# Tuning a minibinder against a Rhodanobacter DUF2383 protein

The target is a DUF2383 domain-containing protein from Rhodanobacter, possibly just one domain of it.

Target: MATSVIRTTCNQLIRRGIDLCRLYRHASLAVSEPGLRAVLDEDAQALAAMVVELQHEVALAGGEPRMHGSWRAALRCRMVDGVARTAARRDSAWIHALAQDESGLLRAFERAIAGLPEDSAKVLRRQLPRLRGIHLDMHSLAGPAHS

Starting binder: MKITLAELIEAFRDVGLRVIAHKEGDKWVFFVIDEDDDVSEVRVTPENGYVDPDDIEVEELEQ

A model of the two together, with the target as the first chain:
Amino acid sequence: MATSVIRTTCNQLIRRGIDLCRLYRHASLAVSEPGLRAVLDEDAQALAAMVVELQHEVALAGGEPRMHGSWRAALRCRMVDGVARTAARRDSAWIHALAQDESGLLRAFERAIAGLPEDSAKVLRRQLPRLRGIHLDMHSLAGPAHS
Amino acid sequence: MKITLAELIEAFRDVGLRVIAHKEGDKWVFFVIDEDDDVSEVRVTPENGYVDPDDIEVEELEQ
Repeated sequence: MATSVIRTTCNQLIRRGIDLCRLYRHASLAVSEPGLRAVLDEDAQALAAMVVELQHEVALAGGEPRMHGSWRAALRCRMVDGVARTAARRDSAWIHALAQDESGLLRAFERAIAGLPEDSAKVLRRQLPRLRGIHLDMHSLAGPAHS
Repeated sequence: MKITLAELIEAFRDVGLRVIAHKEGDKWVFFVIDEDDDVSEVRVTPENGYVDPDDIEVEELEQ
């Protein structure tokens, strides 16, 4: 029961991490401001590192790590492309979409941590600094920073 | 900004998904079938023919 739930939870978060990483990489190619591109590229690299670390933990626990994202990422990229194409401020449209999705993932990690035994929660908790850093980046780009 | 319902349908087709769509009152429901034959339900409530990408509801269905 516990090991199956932990592996399923980690793989769900891995899938969402892969999906979000894809969205960040797509956005970094779509935005025009060079400093913004650099921030988005850095955030994508942080998400990729998180995914690899979680995949490793699933494998160490004897599970099959999720290696691929989902159709949701492709659909999300296409929808935001549509919004950004007609937006007066294309970079802001991308920042808004990224802020929505990263906040959702951060909340999903927090919920998962609250619902797991200490040893399992520790695996996820180690990723919170990265996720919170990305959250701060998006908050700073969209408006005043919050600490 | 929002996209039209037609743009959402085109986005499903552009990403190559098998989709079954129907209208339930003021809502549109899409059953999305992936490569593993897993089914997800996507719900939208268009406003004047427009959909906010942030308001799309997705639920994975048990097999």

The site is helical. The target's W71, A74, L75, M79 and V83 offer nonpolar surface, flanked by R72, R76 and R78, with H96 and Q100 nearby. The binder meets it with its first helix and several strands and loops. Its chain ends at position 63, so higher numbers always belong to the target.

Nothing here is measured in a laboratory: every structure and outcome comes from a prediction model. Each mutant is built on and compared with the reference, the best design so far.

## 1. V58→I and E60→D

In the binder's last strand, V58 rests against the target's W71 and R72, and E60 forms a salt bridge with R72. Predicted affinity increases, and this mutant becomes the reference. Both new residues keep the same partners. A larger hydrophobe may fit more snugly, or a shorter acid may hold the arginine more steadily.

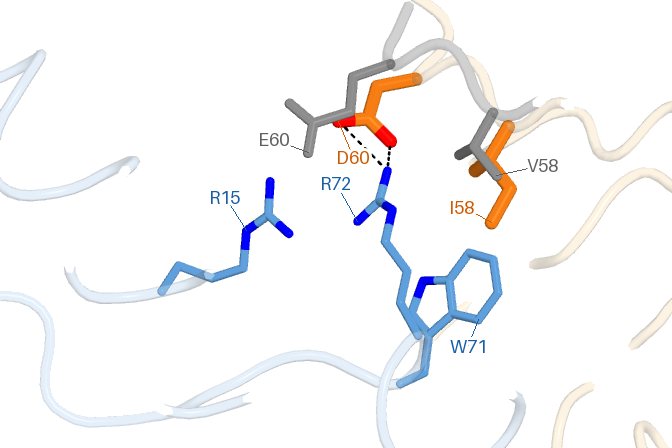
V58→I and E60→D beside target R15, W71 and R72, with old side chains gray, new ones orange and target residues blue. Only one of the repeated predictions is pictured each time, with dashes for its possible hydrogen bonds; a bond that most other predictions lack is treated as absent in the text.

## 2. I3→M

I3, in the first strand, touches M79, G82 and V83. The mutant scores below the reference. Methionine retains only M79, and the binder also loses its E7–R85 salt bridge and V42–W71 contact. A flexible, unbranched chain probably covers this patch less well.

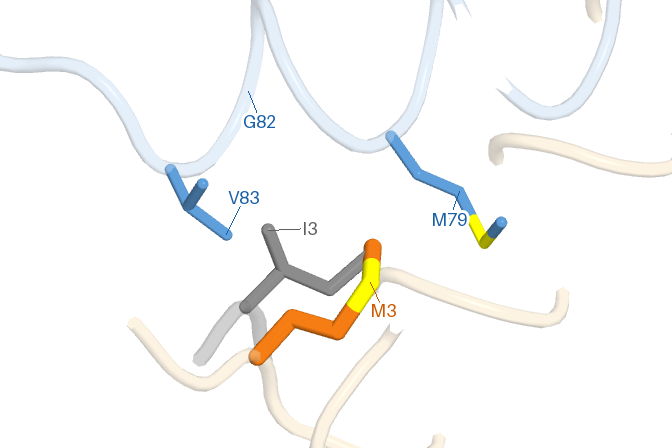
I3→M with target M79, G82 and V83.

## 3. A11→L and D14→S

Both helix residues lie against R78, and D14 pairs with its charge. The mutant is far less likely to bind, by the model, which finds no reliable placement for it. Crowding by leucine or loss of the salt bridge could each be responsible.

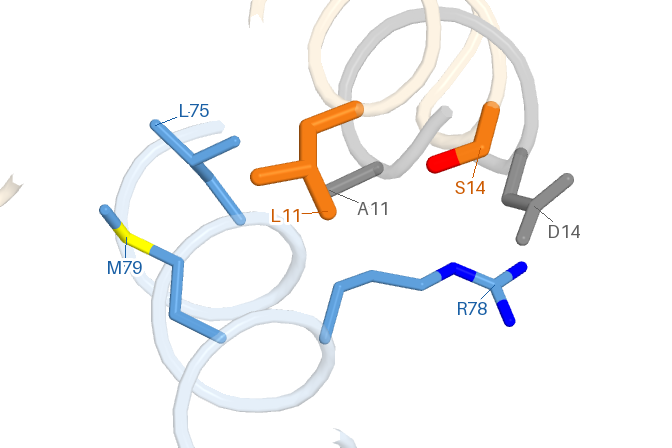
A11→L and D14→S near target L75, R78 and M79.

## 4. V15→S

V15, also in the helix, sits against A74. Predicted affinity decreases sharply, and the model cannot settle on a complex. This lone change suggests that the position needs nonpolar bulk, since a small hydroxyl side chain is costly to bury and fills little space.

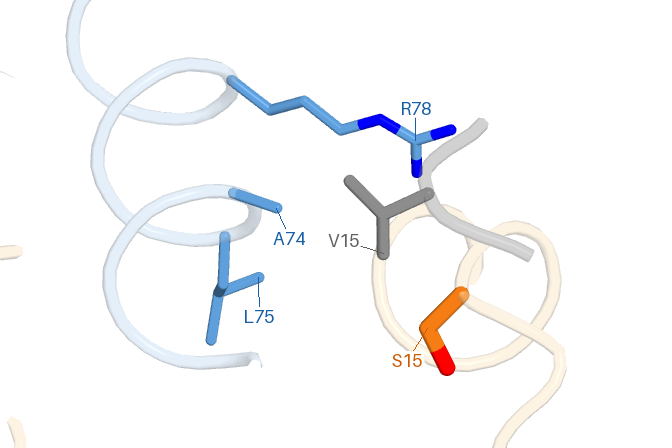
V15→S with target A74, L75 and R78.

## 5. L17→I and V42→M

L17 in a loop and V42 in the fourth strand both contact W71. The pair underperforms in silico. I17 still reaches the tryptophan, but M42 finds no stable partner. V15 gains R78, while the I3–G82, P53–V83 and E7–R85 contacts disappear, perhaps because the binder sits differently.

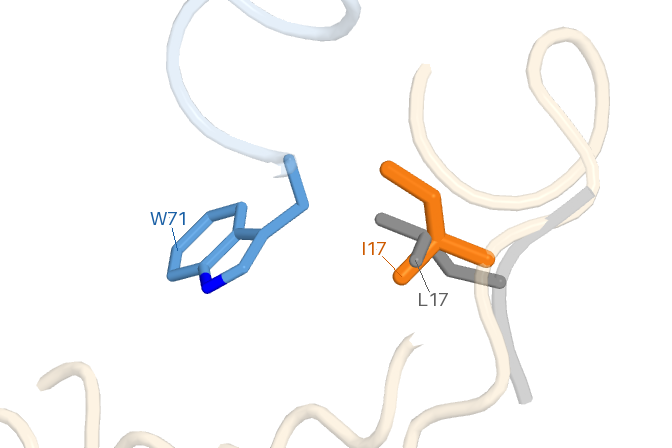
L17→I beside target W71.

## 6. I3→V and I58→L

I3 covers M79, G82 and V83, while I58 meets W71 and R72. The mutant scores far below the reference and has no dependable docked structure. Valine removes a carbon, and leucine moves a branch away from the backbone. Either could disturb packing, although both look conservative.

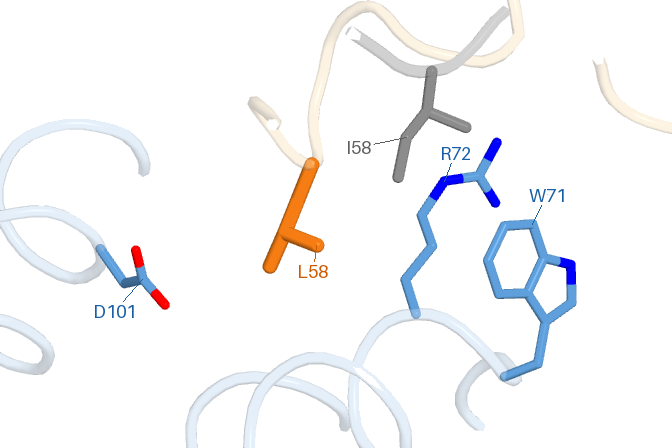
I58→L, laid onto the reference's pose, with target W71, R72 and D101.

## 7. P53→I

Loop residue P53 touches M79 and V83 and makes a backbone hydrogen bond to R76. The model rates the mutant more likely to bind, so it becomes the reference. Isoleucine keeps those interactions and adds V80, while the binder's M1 gains A97. Fuller coverage of the nonpolar patch is the likely reason.

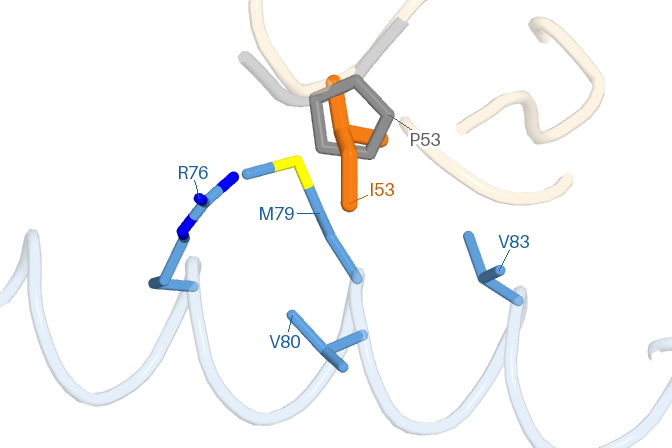
P53→I with target R76, M79, V80 and V83.

## 8. S40→Y and D54→G

S40, in the fourth strand, touches W71. Loop residue D54 forms a salt bridge with R76, hydrogen-bonds to H96 and contacts Q100. Predicted affinity decreases. Glycine offers only a backbone hydrogen bond to Q100. Tyrosine meets W71, but V32 and V42 lose it, and I58 loses R72. Both crowding and the missing charge are plausible causes.

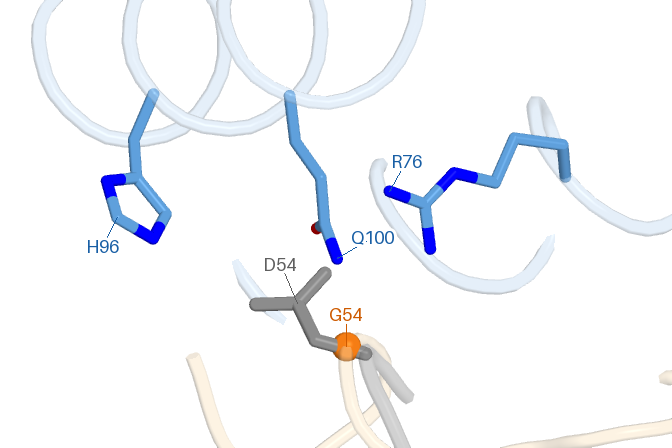
D54→G with target R76, H96 and Q100.

## 9. S40→Q

Here the serine beside W71 changes alone. The mutant scores below the reference. Glutamine keeps W71 and even adds a hydrogen bond to R72, so the contacts do not explain the result. Together with the tyrosine mutant, it hints that a small residue fits best.

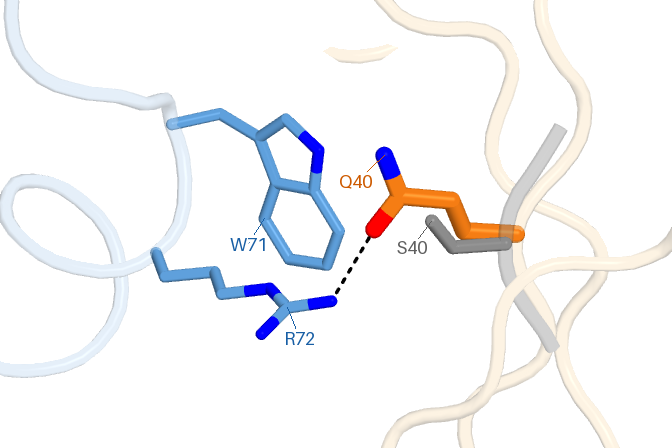
S40→Q with target W71 and R72.

## 10. M1→N and L17→S

The N-terminal M1 lies against V83, A93, H96 and A97, and L17 against W71. Predicted affinity is essentially unchanged, and the reference stays. N1 hydrogen-bonds to H96, while S17 only grazes W71. V15 gains W71 and L75, and S40 bonds to R72. These gains may offset the losses, which include the I53 and D54 links to R76.

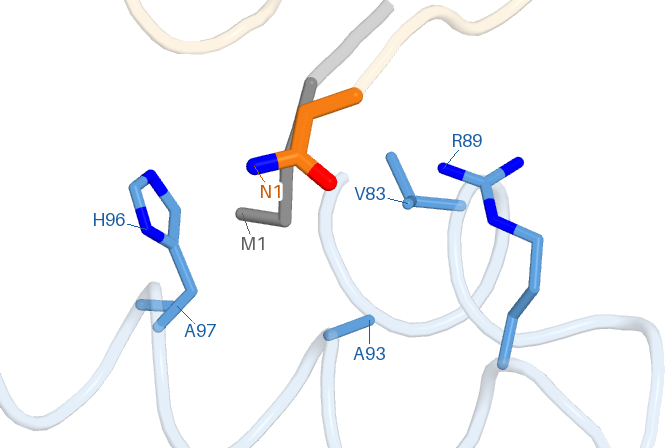
M1→N with target V83, R89, A93, H96 and A97.

## 11. F12→Y and D54→E

Helix residue F12 rests on L75, and D54 engages R76, H96 and Q100. This mutant underperforms badly in silico. Y12 keeps L75 and adds W71. E54 retains only its salt bridge, and I53 loses its backbone bond to R76. The longer acid may displace the loop, or the tyrosine hydroxyl may suit its nonpolar surroundings poorly.

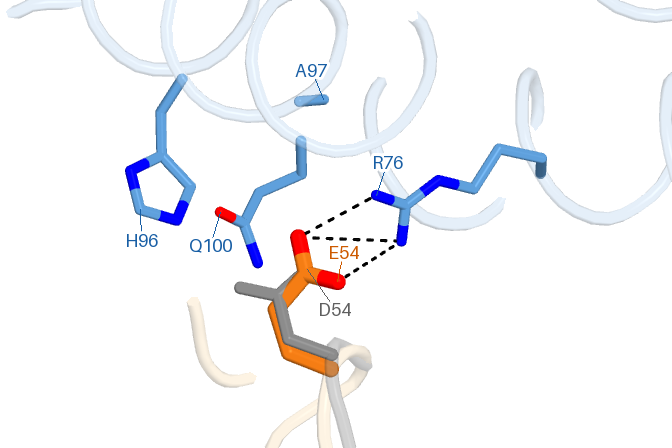
D54→E with target R76, H96, A97 and Q100.

## 12. L17→I and D60→T

L17 contacts W71, and D60 pairs with R72. The mutant scores about level with the reference, which is retained. I17 keeps W71, T60 hydrogen-bonds to R72, and V15 gains L75. A neutral polar partner for R72 therefore seems acceptable. The tolerance of I17 here also casts suspicion on V42→M in mutant 5.

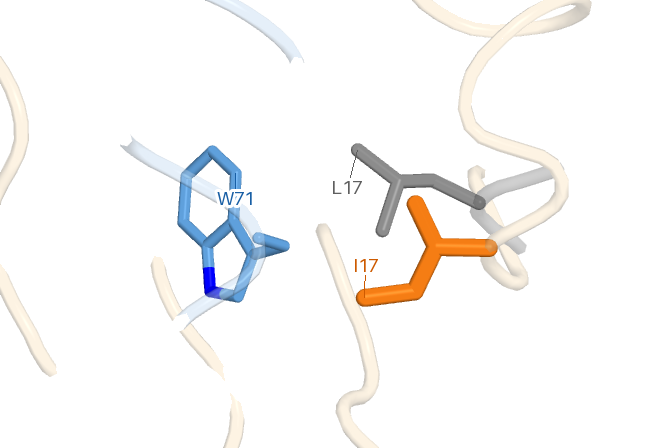
L17→I next to target W71.

## 13. E7→Y and I56→L

Helix residue E7 has no persistent target contact in the current reference, while loop residue I56 touches M79. The mutant outperforms the reference in silico and replaces it. Y7 lies against R78 and G82, hydrogen-bonding to both backbones and to the arginine side chain. L56 keeps M79, though the V42–W71 and D54–H96 contacts lapse. Tyrosine's combination of ring and hydroxyl is an attractive explanation, but neither change is tested alone.

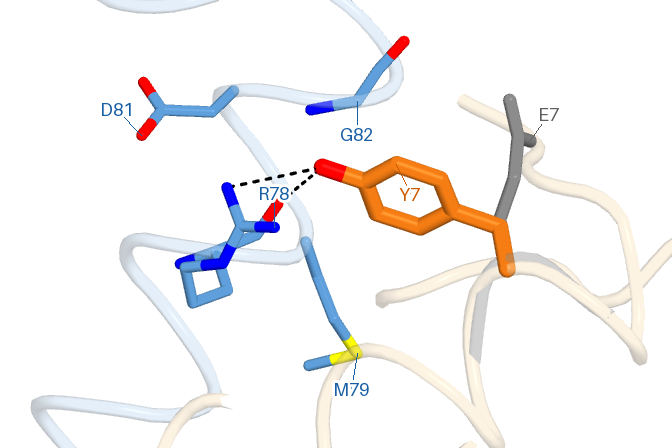
E7→Y with target R78, M79, D81 and G82.

## 14. M1→I and D60→W

M1 spans V83, A93, H96 and A97, and D60 holds R72. Predicted affinity decreases steeply. I1 misses A97, and W60 scarcely reaches R72. D54 regains H96, but I3 loses G82 and I53 loses V80. Leaving R72 without a polar partner may matter, though isoleucine could contribute too.

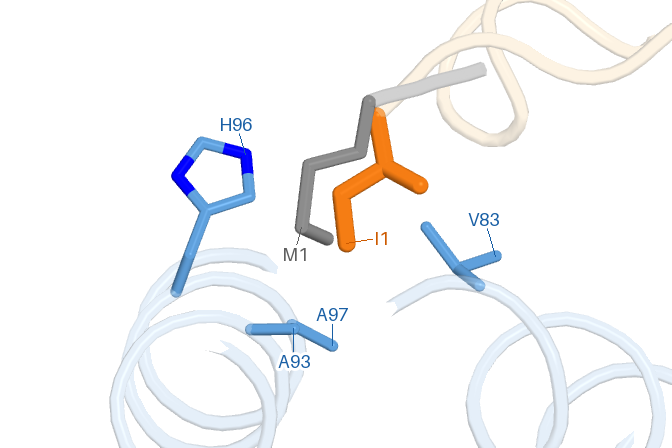
M1→I with target V83, A93, H96 and A97.

## 15. D54→K and D60→L

These aspartates form salt bridges with R76 and R72, respectively. By the model, the mutant is much less likely to bind. K54 keeps only Q100, L60 hardly meets R72, and M1 loses H96. Removing both acids and placing a positive charge near R76 probably spoils the electrostatic match.

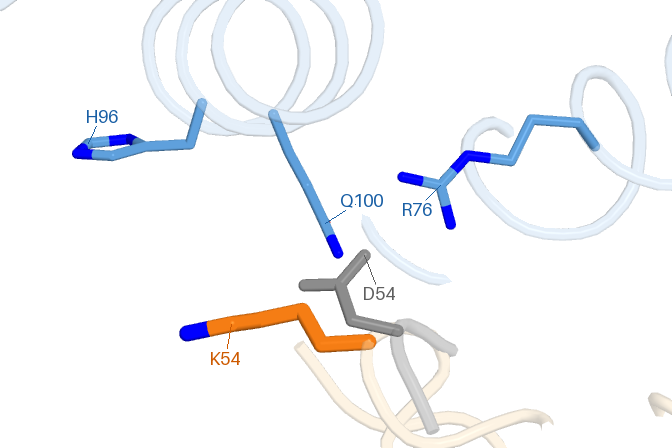
D54→K with target R76, H96 and Q100.

## 16. I3→V and V15→I

I3 touches M79, G82 and V83, and V15 touches A74. Predicted affinity holds roughly steady, so the reference stands. V3 keeps only G82, whereas I15 spreads across W71, A74 and L75, and the V42–W71 and D54–H96 contacts return. Gains may balance losses. Valine's tolerance here points toward I58→L in mutant 6, although the backgrounds differ.

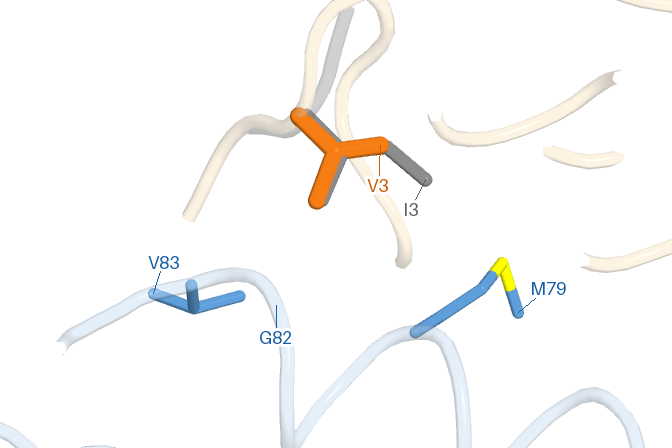
I3→V with target M79, G82 and V83.

## The resulting design

The best design is mutant 13, carrying E7→Y, P53→I, I56→L, V58→I and E60→D. It scores far above the starting binder, with a confidently predicted interface.

Final binder: MKITLAYLIEAFRDVGLRVIAHKEGDKWVFFVIDEDDDVSEVRVTPENGYVDIDDLEIEDLEQ

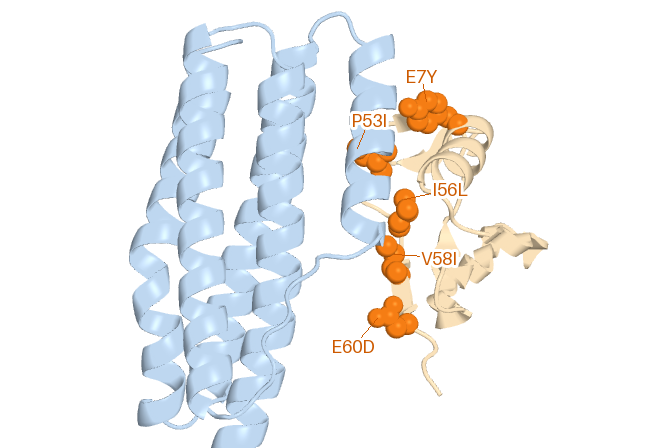
The final complex, with the target pale blue, the binder pale orange and side chains that differ from the start as orange spheres.

## What this target wants

The predictions favor nonpolar coverage of the target's helical surface. Binder I3, L8, I53 and L56 gather around M79, with I53 extending to V80 and V83. F12 covers L75, V15 covers A74, and L17, V32 and I58 meet W71. Single changes support isoleucine at 3 and 53, a hydrophobe at 15 and a small residue at 40. Paired changes suggest a β-branched side chain at 58 and tyrosine at 7.

Around this core, the model favors polar partners for the arginines: aspartate at 14 for R78, aspartate at 54 for R76, and aspartate or perhaps threonine at 60 for R72. Positions 1 and 17 appear more forgiving.

The predictions argue against methionine at 3, serine at 15 and larger residues at 40. Less certainly, because the evidence comes from pairs, they discourage bulk at 11, tyrosine at 12, methionine at 42, replacing D54, leucine at 58 and large hydrophobes at 60.